A binder for this site on a phosphoesterase from Archaeoglobales faces a mixed surface: strand backbone that needs hydrogen-bond partners, nonpolar side chains that can be covered, and charged groups that are costly to strip of water. All structures and binding effects here are computational predictions, with no experimental measurements behind them.

Target sequence: MAAMRILIFGDTHIPERADEIPREFTDYLVDFDMVVITGDLTSERVLRFAERVAESVIAVRGNMDDLPLPHSAKFRVEGLSFGVVHGHQVYPRGNREQLEQIALEMDVDVLISGHTHLPDVYRGAKILLNPGSMTGVWGGGAYSTYPSFMVLEVKKGSFRGSLYRLLDEEVTVEQFSF

Starting minibinder: MSELTLEEYVRYAKESPLLRFTGKTKSGRPIEVIVDPSPEVDPDDDEAVARAFKRLIEFVKKNGRLESVEALN

Predicted structure:
């Protein structure tokens, strides 16, 4: 079987802070087995987009969402376990030690979170992934952000990841693996 | 896949904080997702709890293309 292709994104804040997903991303957002949304969507329009590009959509509730979304999710693919939380549960935002504790309590290999609007790839006791904000809207932190998302290819107990960013109308890609 | 009754939704809310959903992809690959539903309603209002769990379960099943649900103990 081919690798499982997983799109990971979040913090779109459509329509409150952004009107749409950046058009520059369109050609990259096709044909996934699964989409993971880290929260703060905040509309069903974002879910309908995800349903058009993937067979299965997993979304968790962010601090700005009213949709009937779960507070966390856990799933397994290709021998790896993944947890998903929005990340507003930790303070300060993005605190890696607290996120690692959540991953441990959920008994997962990888924890996917959002909230910070800043992408992060980190290997500590657990793997921590944050796709940032796909629309690049400001999230209350000290710094501006650029639009970003992640794609994972998961096969036989390992994965390869790509972090996509939109910098000045140009899409850049950074690869990572563990 | 059997549909849950209102009474079963209330029981789920009182017995377990976690729900397990299962299904299959078009290619037959099994999918399992475990969620923390934690509805934001008065826990002593059985009808509000049941409605919130029903809304969440229907939403997760639709978006995830998942077929069955059970409470985890």
């Amino acid at each position: 079987m081919a690798a499982m292709r997983i799109l990971i994104f979040g913090d779109t804040h459509i329509p409150e802070r952004a009107d749409e997903i950046p058009r520059e991303f369109t050609d990259y957002l096709v044909d996934f087995d699964m989409v993971v949304i880290t929260g703060d969507l905040t509309s069903e329009r974002v879910l309908r987009f995800a349903e058009r590009v993937a067979e299965s959509v997993i979304a968790v509730r962010g601090n700005m969402d009213d949709l009937p979304l779960p507070h966390s999710a856990k799933f397994r693919v290709e021998g790896l376990s993944f947890g998903v939380v929005h990340g507003h549960q930790v303070y300060p935002r993005g605190n890696r030690e607290q996120l690692e504790q959540i991953a441990l309590e959920m008994d997962v290999d990888v924890l996917i979170s959002g909230h910070t609007h800043l992408p992060d790839v980190y290997r500590g006791a657990k793997i921590l992934l944050n796709p940032g904000s796909m629309t690049g809207v400001w999230g209350g932190g000290a710094y501006s952000t650029y639009p970003s998302f992640m794609v994972l290819e998961v096969k036989k107990g390992s994965f390869r990841g790509s972090l996509y960013r939109l910098l000045d109308e140009e899409v850049t890609v950074e690869q990572f693996s563990f | 896949m059997s549909e849950l009754t209102l009474e079963e939704y209330v029981r789920y809310a009182k017995e377990s904080p976690l729900l397990r959903f299962t299904g299959k992809t078009k290619s037959g690959r099994p999918i399992e997702v475990i969620v923390d539903p934690s509805p934001e309603v008065d826990p002593d209002d059985d009808e509000a709890v049941a409605r919130a769990f029903k809304r969440l379960i229907e939403f997760v099943k639709k978006n995830g293309r998942l077929e069955s649900v059970e409470a985890l103990n």

The 73-residue starting design is the first running best, and every mutation is on the binder. In the first mutant, Ser38Ala changes a loop serine that touches target His71 and hydrogen-bonds to it through its backbone. Predicted binding is about flat against the running best. Alanine keeps the contact without the bond, suggesting that the serine adds little.

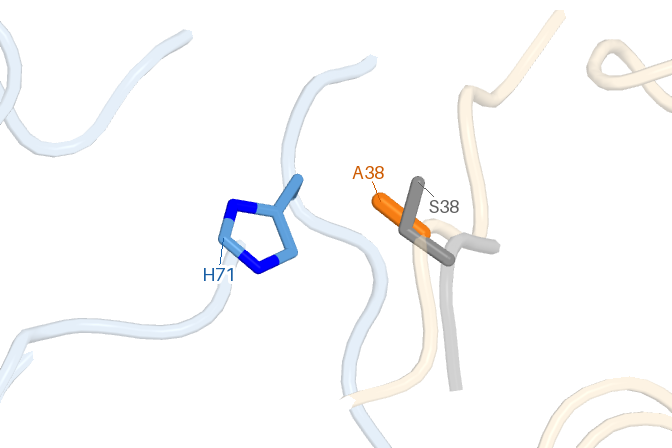
Ser38Ala beside target His71, with the old side chain in gray, the new one in orange and target residues in blue. Here and below, any dashes link polar atoms that lie close in one sampled model; the text counts only contacts that most of the models share.

Glu40Gln, Gly64Ser and Arg65Glu replace, respectively, a salt-bridge partner of target Arg61 and hydrogen-bond partners of target Ser56 and Glu55. They leave the modeled hold about as it was. All three interactions fade, but new backbone bonds from binder Pro37 and Ser38 to target Arg61 may compensate.

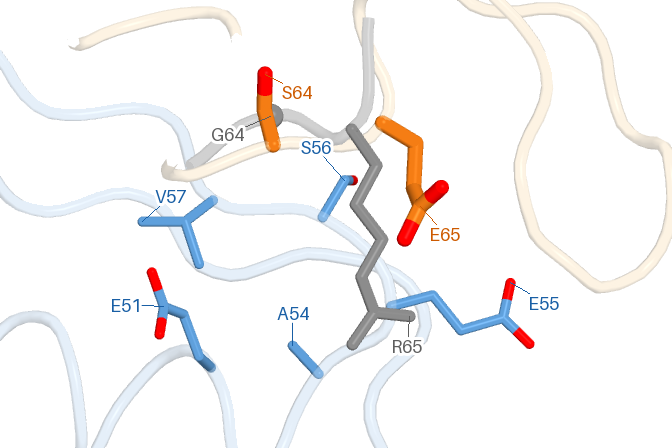
Gly64Ser and Arg65Glu near target Glu55, Ser56 and Val57.

Ile34Gly changes a strand residue paired with target Lys74, and Arg65Gln a loop residue bonded to target Glu55. With them, Phe59Ser removes a second-helix ring lying against target Glu44, Leu47, Leu67, Pro68 and Leu69. Predicted binding is impaired. Binder positions 34 and 65 keep their bonds, while Ser59 reaches only target Pro68, so lost nonpolar coverage is a likely cause.

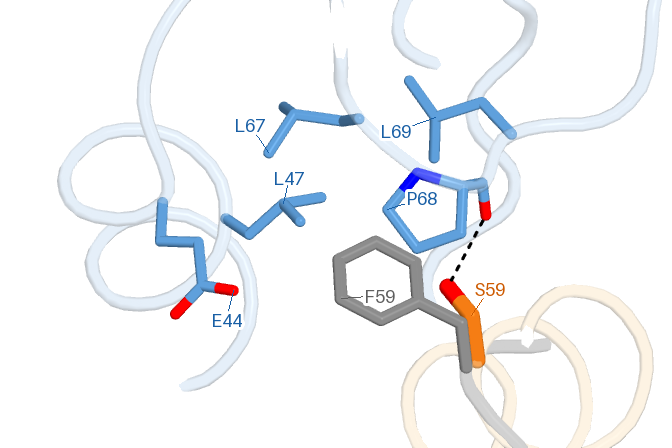
Phe59Ser with target Glu44, Leu47 and Leu67 to Leu69.

Arg29Ser and Arg55Leu alter residues resting on target Met4 and Pro68, and Asp36Asn alters a strand residue paired with target His71 and Ser72. When this mutant is modeled, the complex is destabilized. The Met4 contact and the backbone pairing at binder position 36 disappear, and binder Phe59 covers less surface. Any of these losses may contribute.

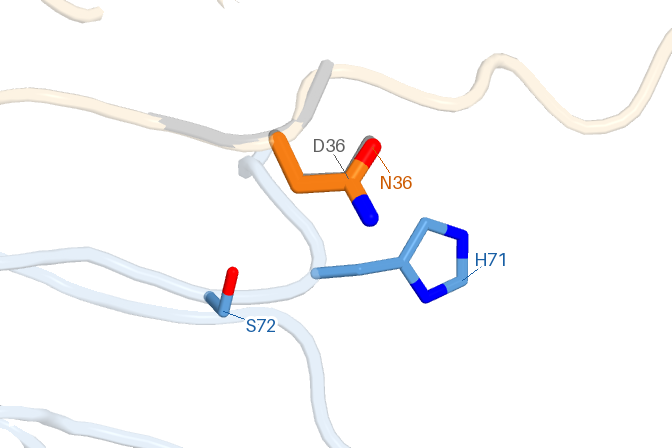
Asp36Asn beside target His71 and Ser72.

Arg55Glu alone reverses the charge of the helix residue touching target Pro68. Computed binding is essentially flat. Glutamate keeps that contact, which apparently does not depend on charge.

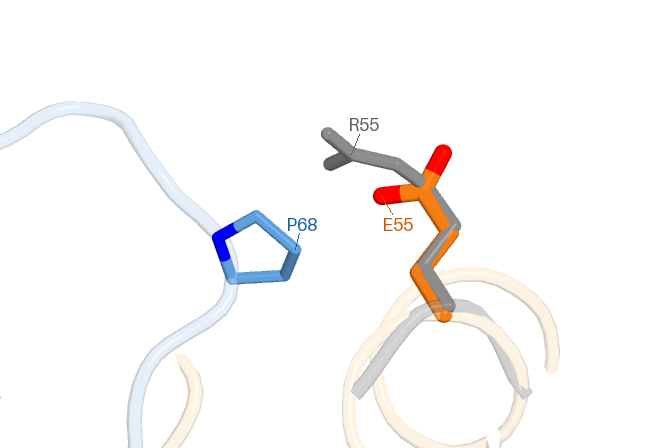
Arg55Glu beside target Pro68.

Ile34Tyr, Glu40Ile and Phe59Val change the partners of target Lys74, Arg61 and the patch around Leu47. They leave the predicted hold far looser. Tyrosine retains the strand pairing, isoleucine meets Arg61 without a salt bridge, and valine reaches only target Pro68. A short, branched side chain probably fills the patch poorly, although its effect is not isolated.

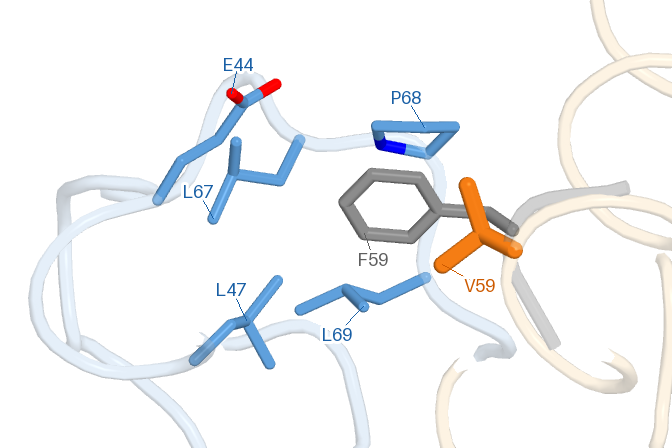
Phe59Val with target Glu44, Leu47 and Leu67 to Leu69.

Ser27Asn, at a loop position without steady contact, accompanies Ser38Ala, Glu40Gly and Phe59Tyr, whose original residues meet target His71, Arg61 and the Leu47 patch. In predicted binding, this mutant is greatly impaired. Glycine loses the salt bridge, tyrosine touches only target Leu47 and Leu69, and contacts elsewhere lapse. The added hydroxyl and a more flexible loop may both disturb the fit.

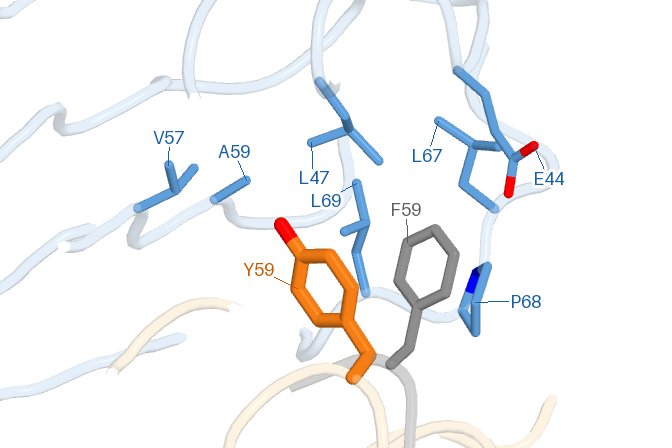
Phe59Tyr among target residues including Leu47, Pro68 and Leu69.

Glu32Asp changes a strand residue grazing target Lys74 to Arg76, while Glu40Val, Leu56Trp and Phe59Leu change partners of target Arg61, Pro70 and the Leu47 patch. The modeled complex is about as stable as before. The binder shifts, however: Trp56 covers target Leu69, Pro70 and Ala73, and Leu59 meets target Leu47, Glu51 and Val57. The new packing may offset the missing phenyl ring.

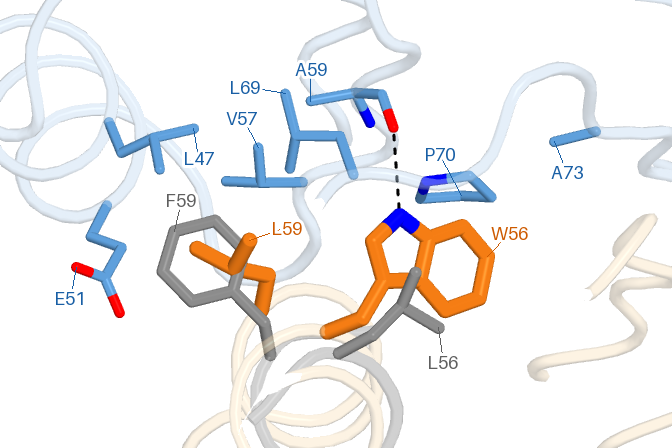
Phe59Leu and Leu56Trp near target Leu47, Val57 and Pro70, with the old binder laid onto the new pose.

Lys14Arg and Leu18Tyr affect residues with no lasting target contact, and Asp36Glu lengthens the residue paired with target His71 and Ser72. Predicted binding goes up, and this mutant replaces the starting design as the running best. Glutamate preserves the pairing and adds a side-chain hydrogen bond to Ser72. Its longer reach is a plausible cause, though the other mutations may contribute.

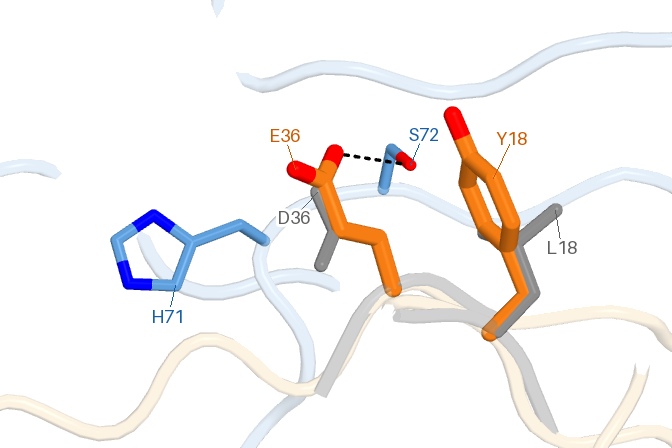
Asp36Glu and Leu18Tyr, shown with target His71 and Ser72.

Ser38Tyr enlarges the loop residue against target His71, alongside Ile31Val, Lys54Glu and Lys61Arg at positions without steady contacts. The expected hold is far looser. No reliable bound arrangement emerges, so crowding by the tyrosine is only a conjecture.

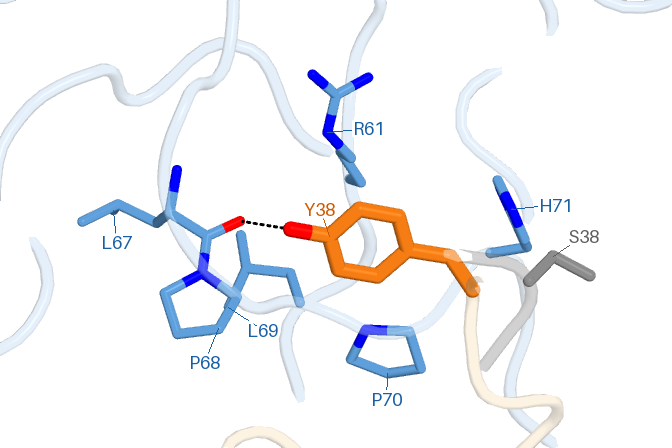
Ser38Tyr with target Arg61 and Leu67 to His71.

Asn63Tyr changes a second-helix residue whose backbone bonds to target Val57. Predicted binding is improved, and the mutant becomes the running best. Tyrosine keeps that bond, lies against target Glu44, Leu47, Arg48, Glu51 and Val57, and hydrogen-bonds to Glu44. This single mutation probably helps because the ring covers nonpolar parts of the target helix while the hydroxyl finds a carboxylate.

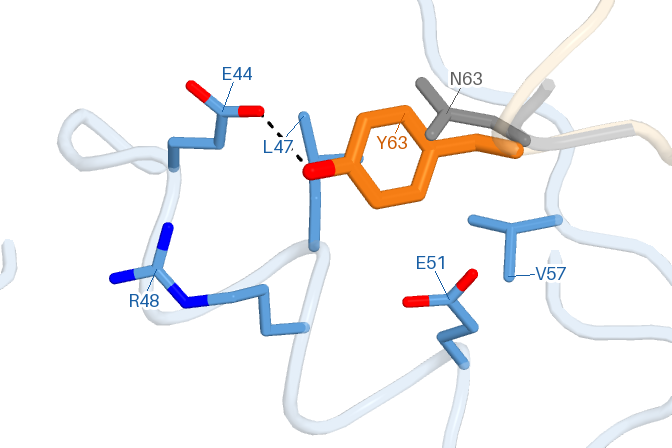
Asn63Tyr with target Glu44, Leu47, Arg48, Glu51 and Val57.

Leu6Pro and Arg51Glu, at helix positions without steady contacts, join Arg55Glu next to target Pro68. When they are modeled, the complex is essentially unaffected. The Pro68 contact persists, again suggesting tolerance of either charge.

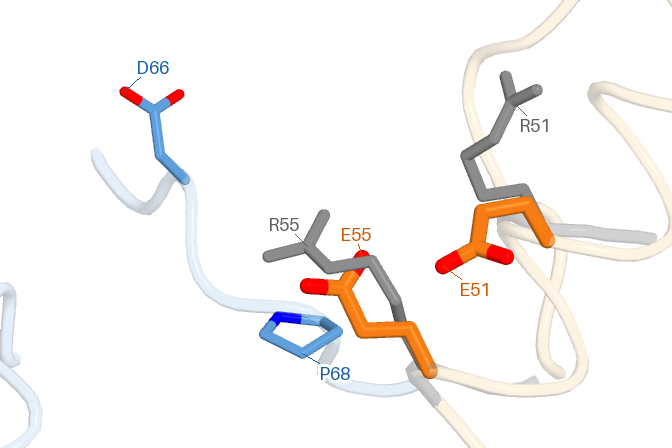
Arg55Glu and Arg51Glu near target Asp66 and Pro68.

Val35Lys and Leu56Asn replace nonpolar residues on target Pro70, Glu36Asp shortens the partner of target Ser72, and Lys62Tyr changes a residue skimming target Glu44 and Glu51. Predicted binding is sharply down. The binder cannot be placed with confidence. Polar groups at the Pro70 contact are a likelier cause than aspartate, which the starting design accommodates.

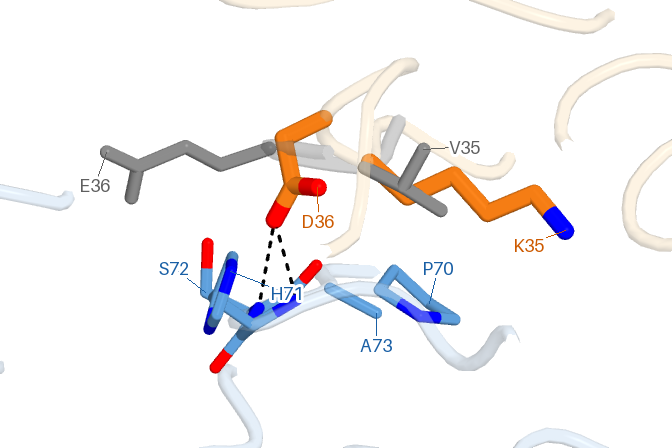
Glu36Asp and Val35Lys with target Pro70 to Ala73.

Glu32Ala and Glu40Lys alter residues that now only brush target Lys74 to Arg76 and Arg61, while Leu56Ile alters one resting on target Pro68 and Pro70. They leave the computed hold about as it was. Isoleucine keeps both proline contacts and the other positions remain peripheral, which may explain the tolerance.

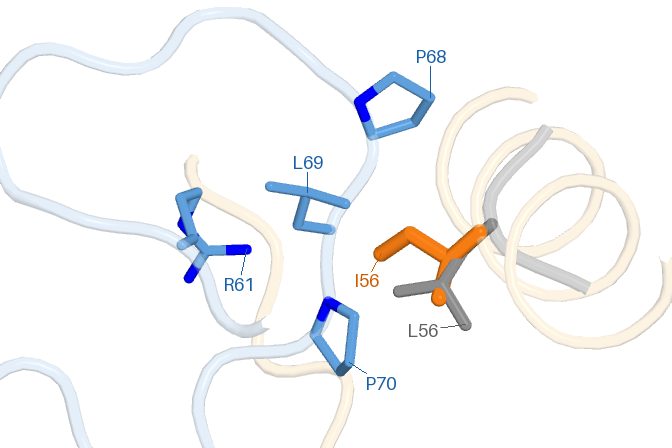
Leu56Ile with target Arg61 and Pro68 to Pro70.

Glu40Tyr changes the same loop position near target Arg61, and Leu56Pro and Val60Phe change helix residues touching target Pro70. The mutant's predicted binding is severely impaired. With no dependable pose, contacts cannot explain this, but proline may disrupt the helix and phenylalanine may overfill the valine's space.

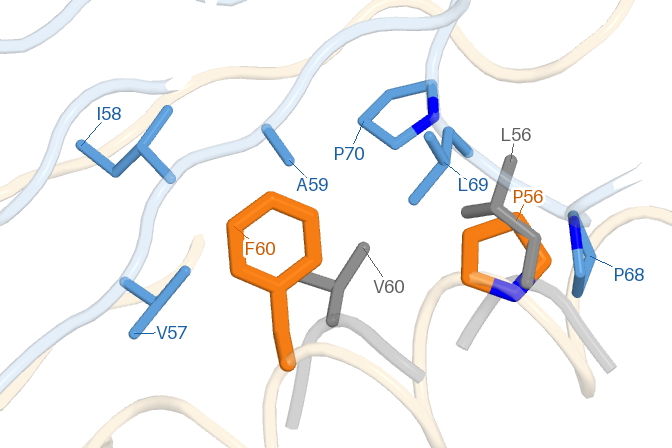
Val60Phe and Leu56Pro with target Val57 to Ala59 and Pro68 to Pro70.

Glu32Ser, at the fringe near target Lys74, comes with Val33Ala and Phe59Tyr, whose original side chains cover target Ile58 and the Leu47 patch. The modeled complex is destabilized. Tyrosine gains a hydrogen bond to target Glu44 but loses target Leu67, and alanine scarcely reaches Ile58. A salt bridge from binder Arg29 to target Glu78 also goes. These losses may outweigh the new bond.

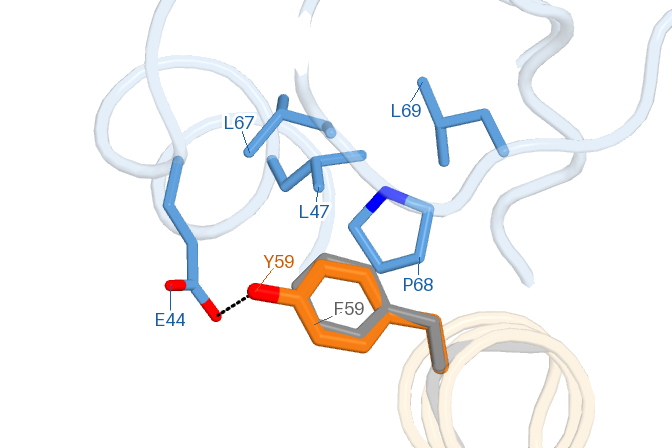
Phe59Tyr with target Glu44, Leu47 and Leu67 to Leu69.

Thr25Gln lengthens a first-strand residue just reaching target Glu55. It comes with Ser38Ala and Arg55Glu, beside target His71 and Pro68, and Lys61Leu, at a position without steady contact. Predicted binding is up, and all four enter the running best. Glutamine hydrogen-bonds to target Ser56 and the backbone of target Asp33, binder Arg29 forms a salt bridge with that aspartate, and the backbone of binder Ala38 bonds to target Arg61. Since Ser38Ala and Arg55Glu are each neutral in the starting design, the glutamine network is a plausible but unproven cause.

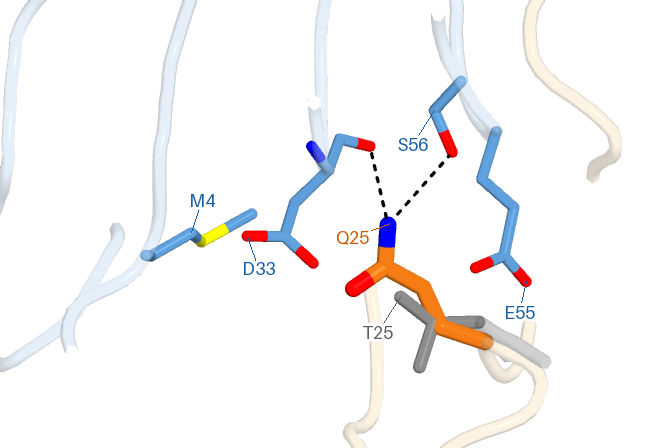
Thr25Gln with target Met4, Asp33, Glu55 and Ser56.

Gln25Thr and Arg29Val replace the partners of target Asp33, while Phe59Tyr and Tyr63Asn change the rings on target Glu44 and Leu47. They leave the predicted hold looser. Binder positions 25 and 29 disengage, and Asn63 keeps only its backbone bond. Binder Tyr59 covers its patch and bonds to target Glu44, so the other losses seem the likelier cause.

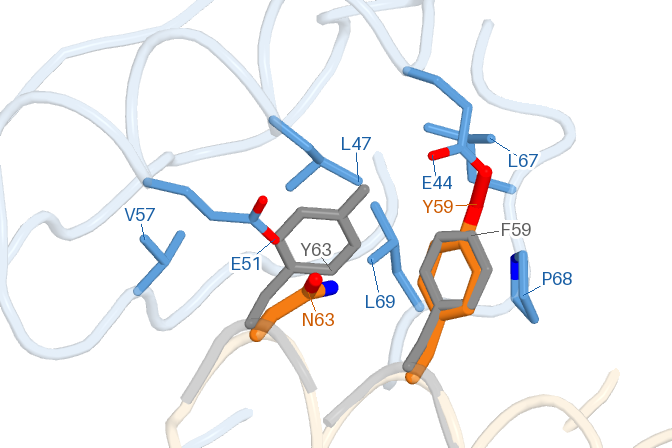
Phe59Tyr and Tyr63Asn among target residues including Glu44, Leu47, Val57 and Pro68.

The overall best design carries Lys14Arg, Leu18Tyr, Thr25Gln, Asp36Glu, Ser38Ala, Arg55Glu, Lys61Leu and Asn63Tyr. It is predicted to bind far better than the starting design, with a confidently modeled interface.

Final sequence: MSELTLEEYVRYARESPYLRFTGKQKSGRPIEVIVEPAPEVDPDDDEAVARAFKELIEFVLKYGRLESVEALN

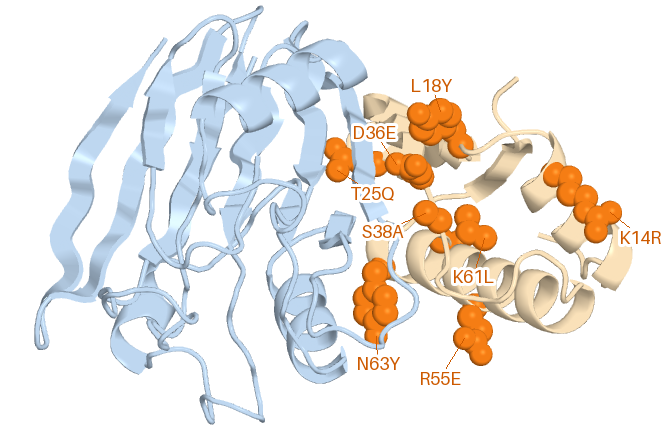
The final complex, with the target in pale blue, the binder in pale orange and side chains that differ from the start as orange spheres.

The predictions favor a binder anchored by backbone pairing, from binder positions 34 and 36 to target Lys74, His71 and Ser72, and from positions 63 and 64 to target Val57. Nonpolar binder residues Val33, Val35 and Leu56 cover target Ile58, Pro70 and Ala73, while binder Phe59 and Tyr63 cover the region around target Leu47. Tyr63 is the only gain isolated by a single mutation. Longer polar side chains at binder positions 25 and 36 appear useful for reaching target Asp33, Ser56 and Ser72, as does Arg29 beside that aspartate. Binder positions 32, 40 and 55 tolerate changes of charge.

The predictions disfavor mutants with serine, valine or tyrosine at binder position 59, polar residues at 35 and 56, proline at 56, or bulky rings at 38 and 60. Each of these cautions rests on combined mutations, so the individual costs remain uncertain.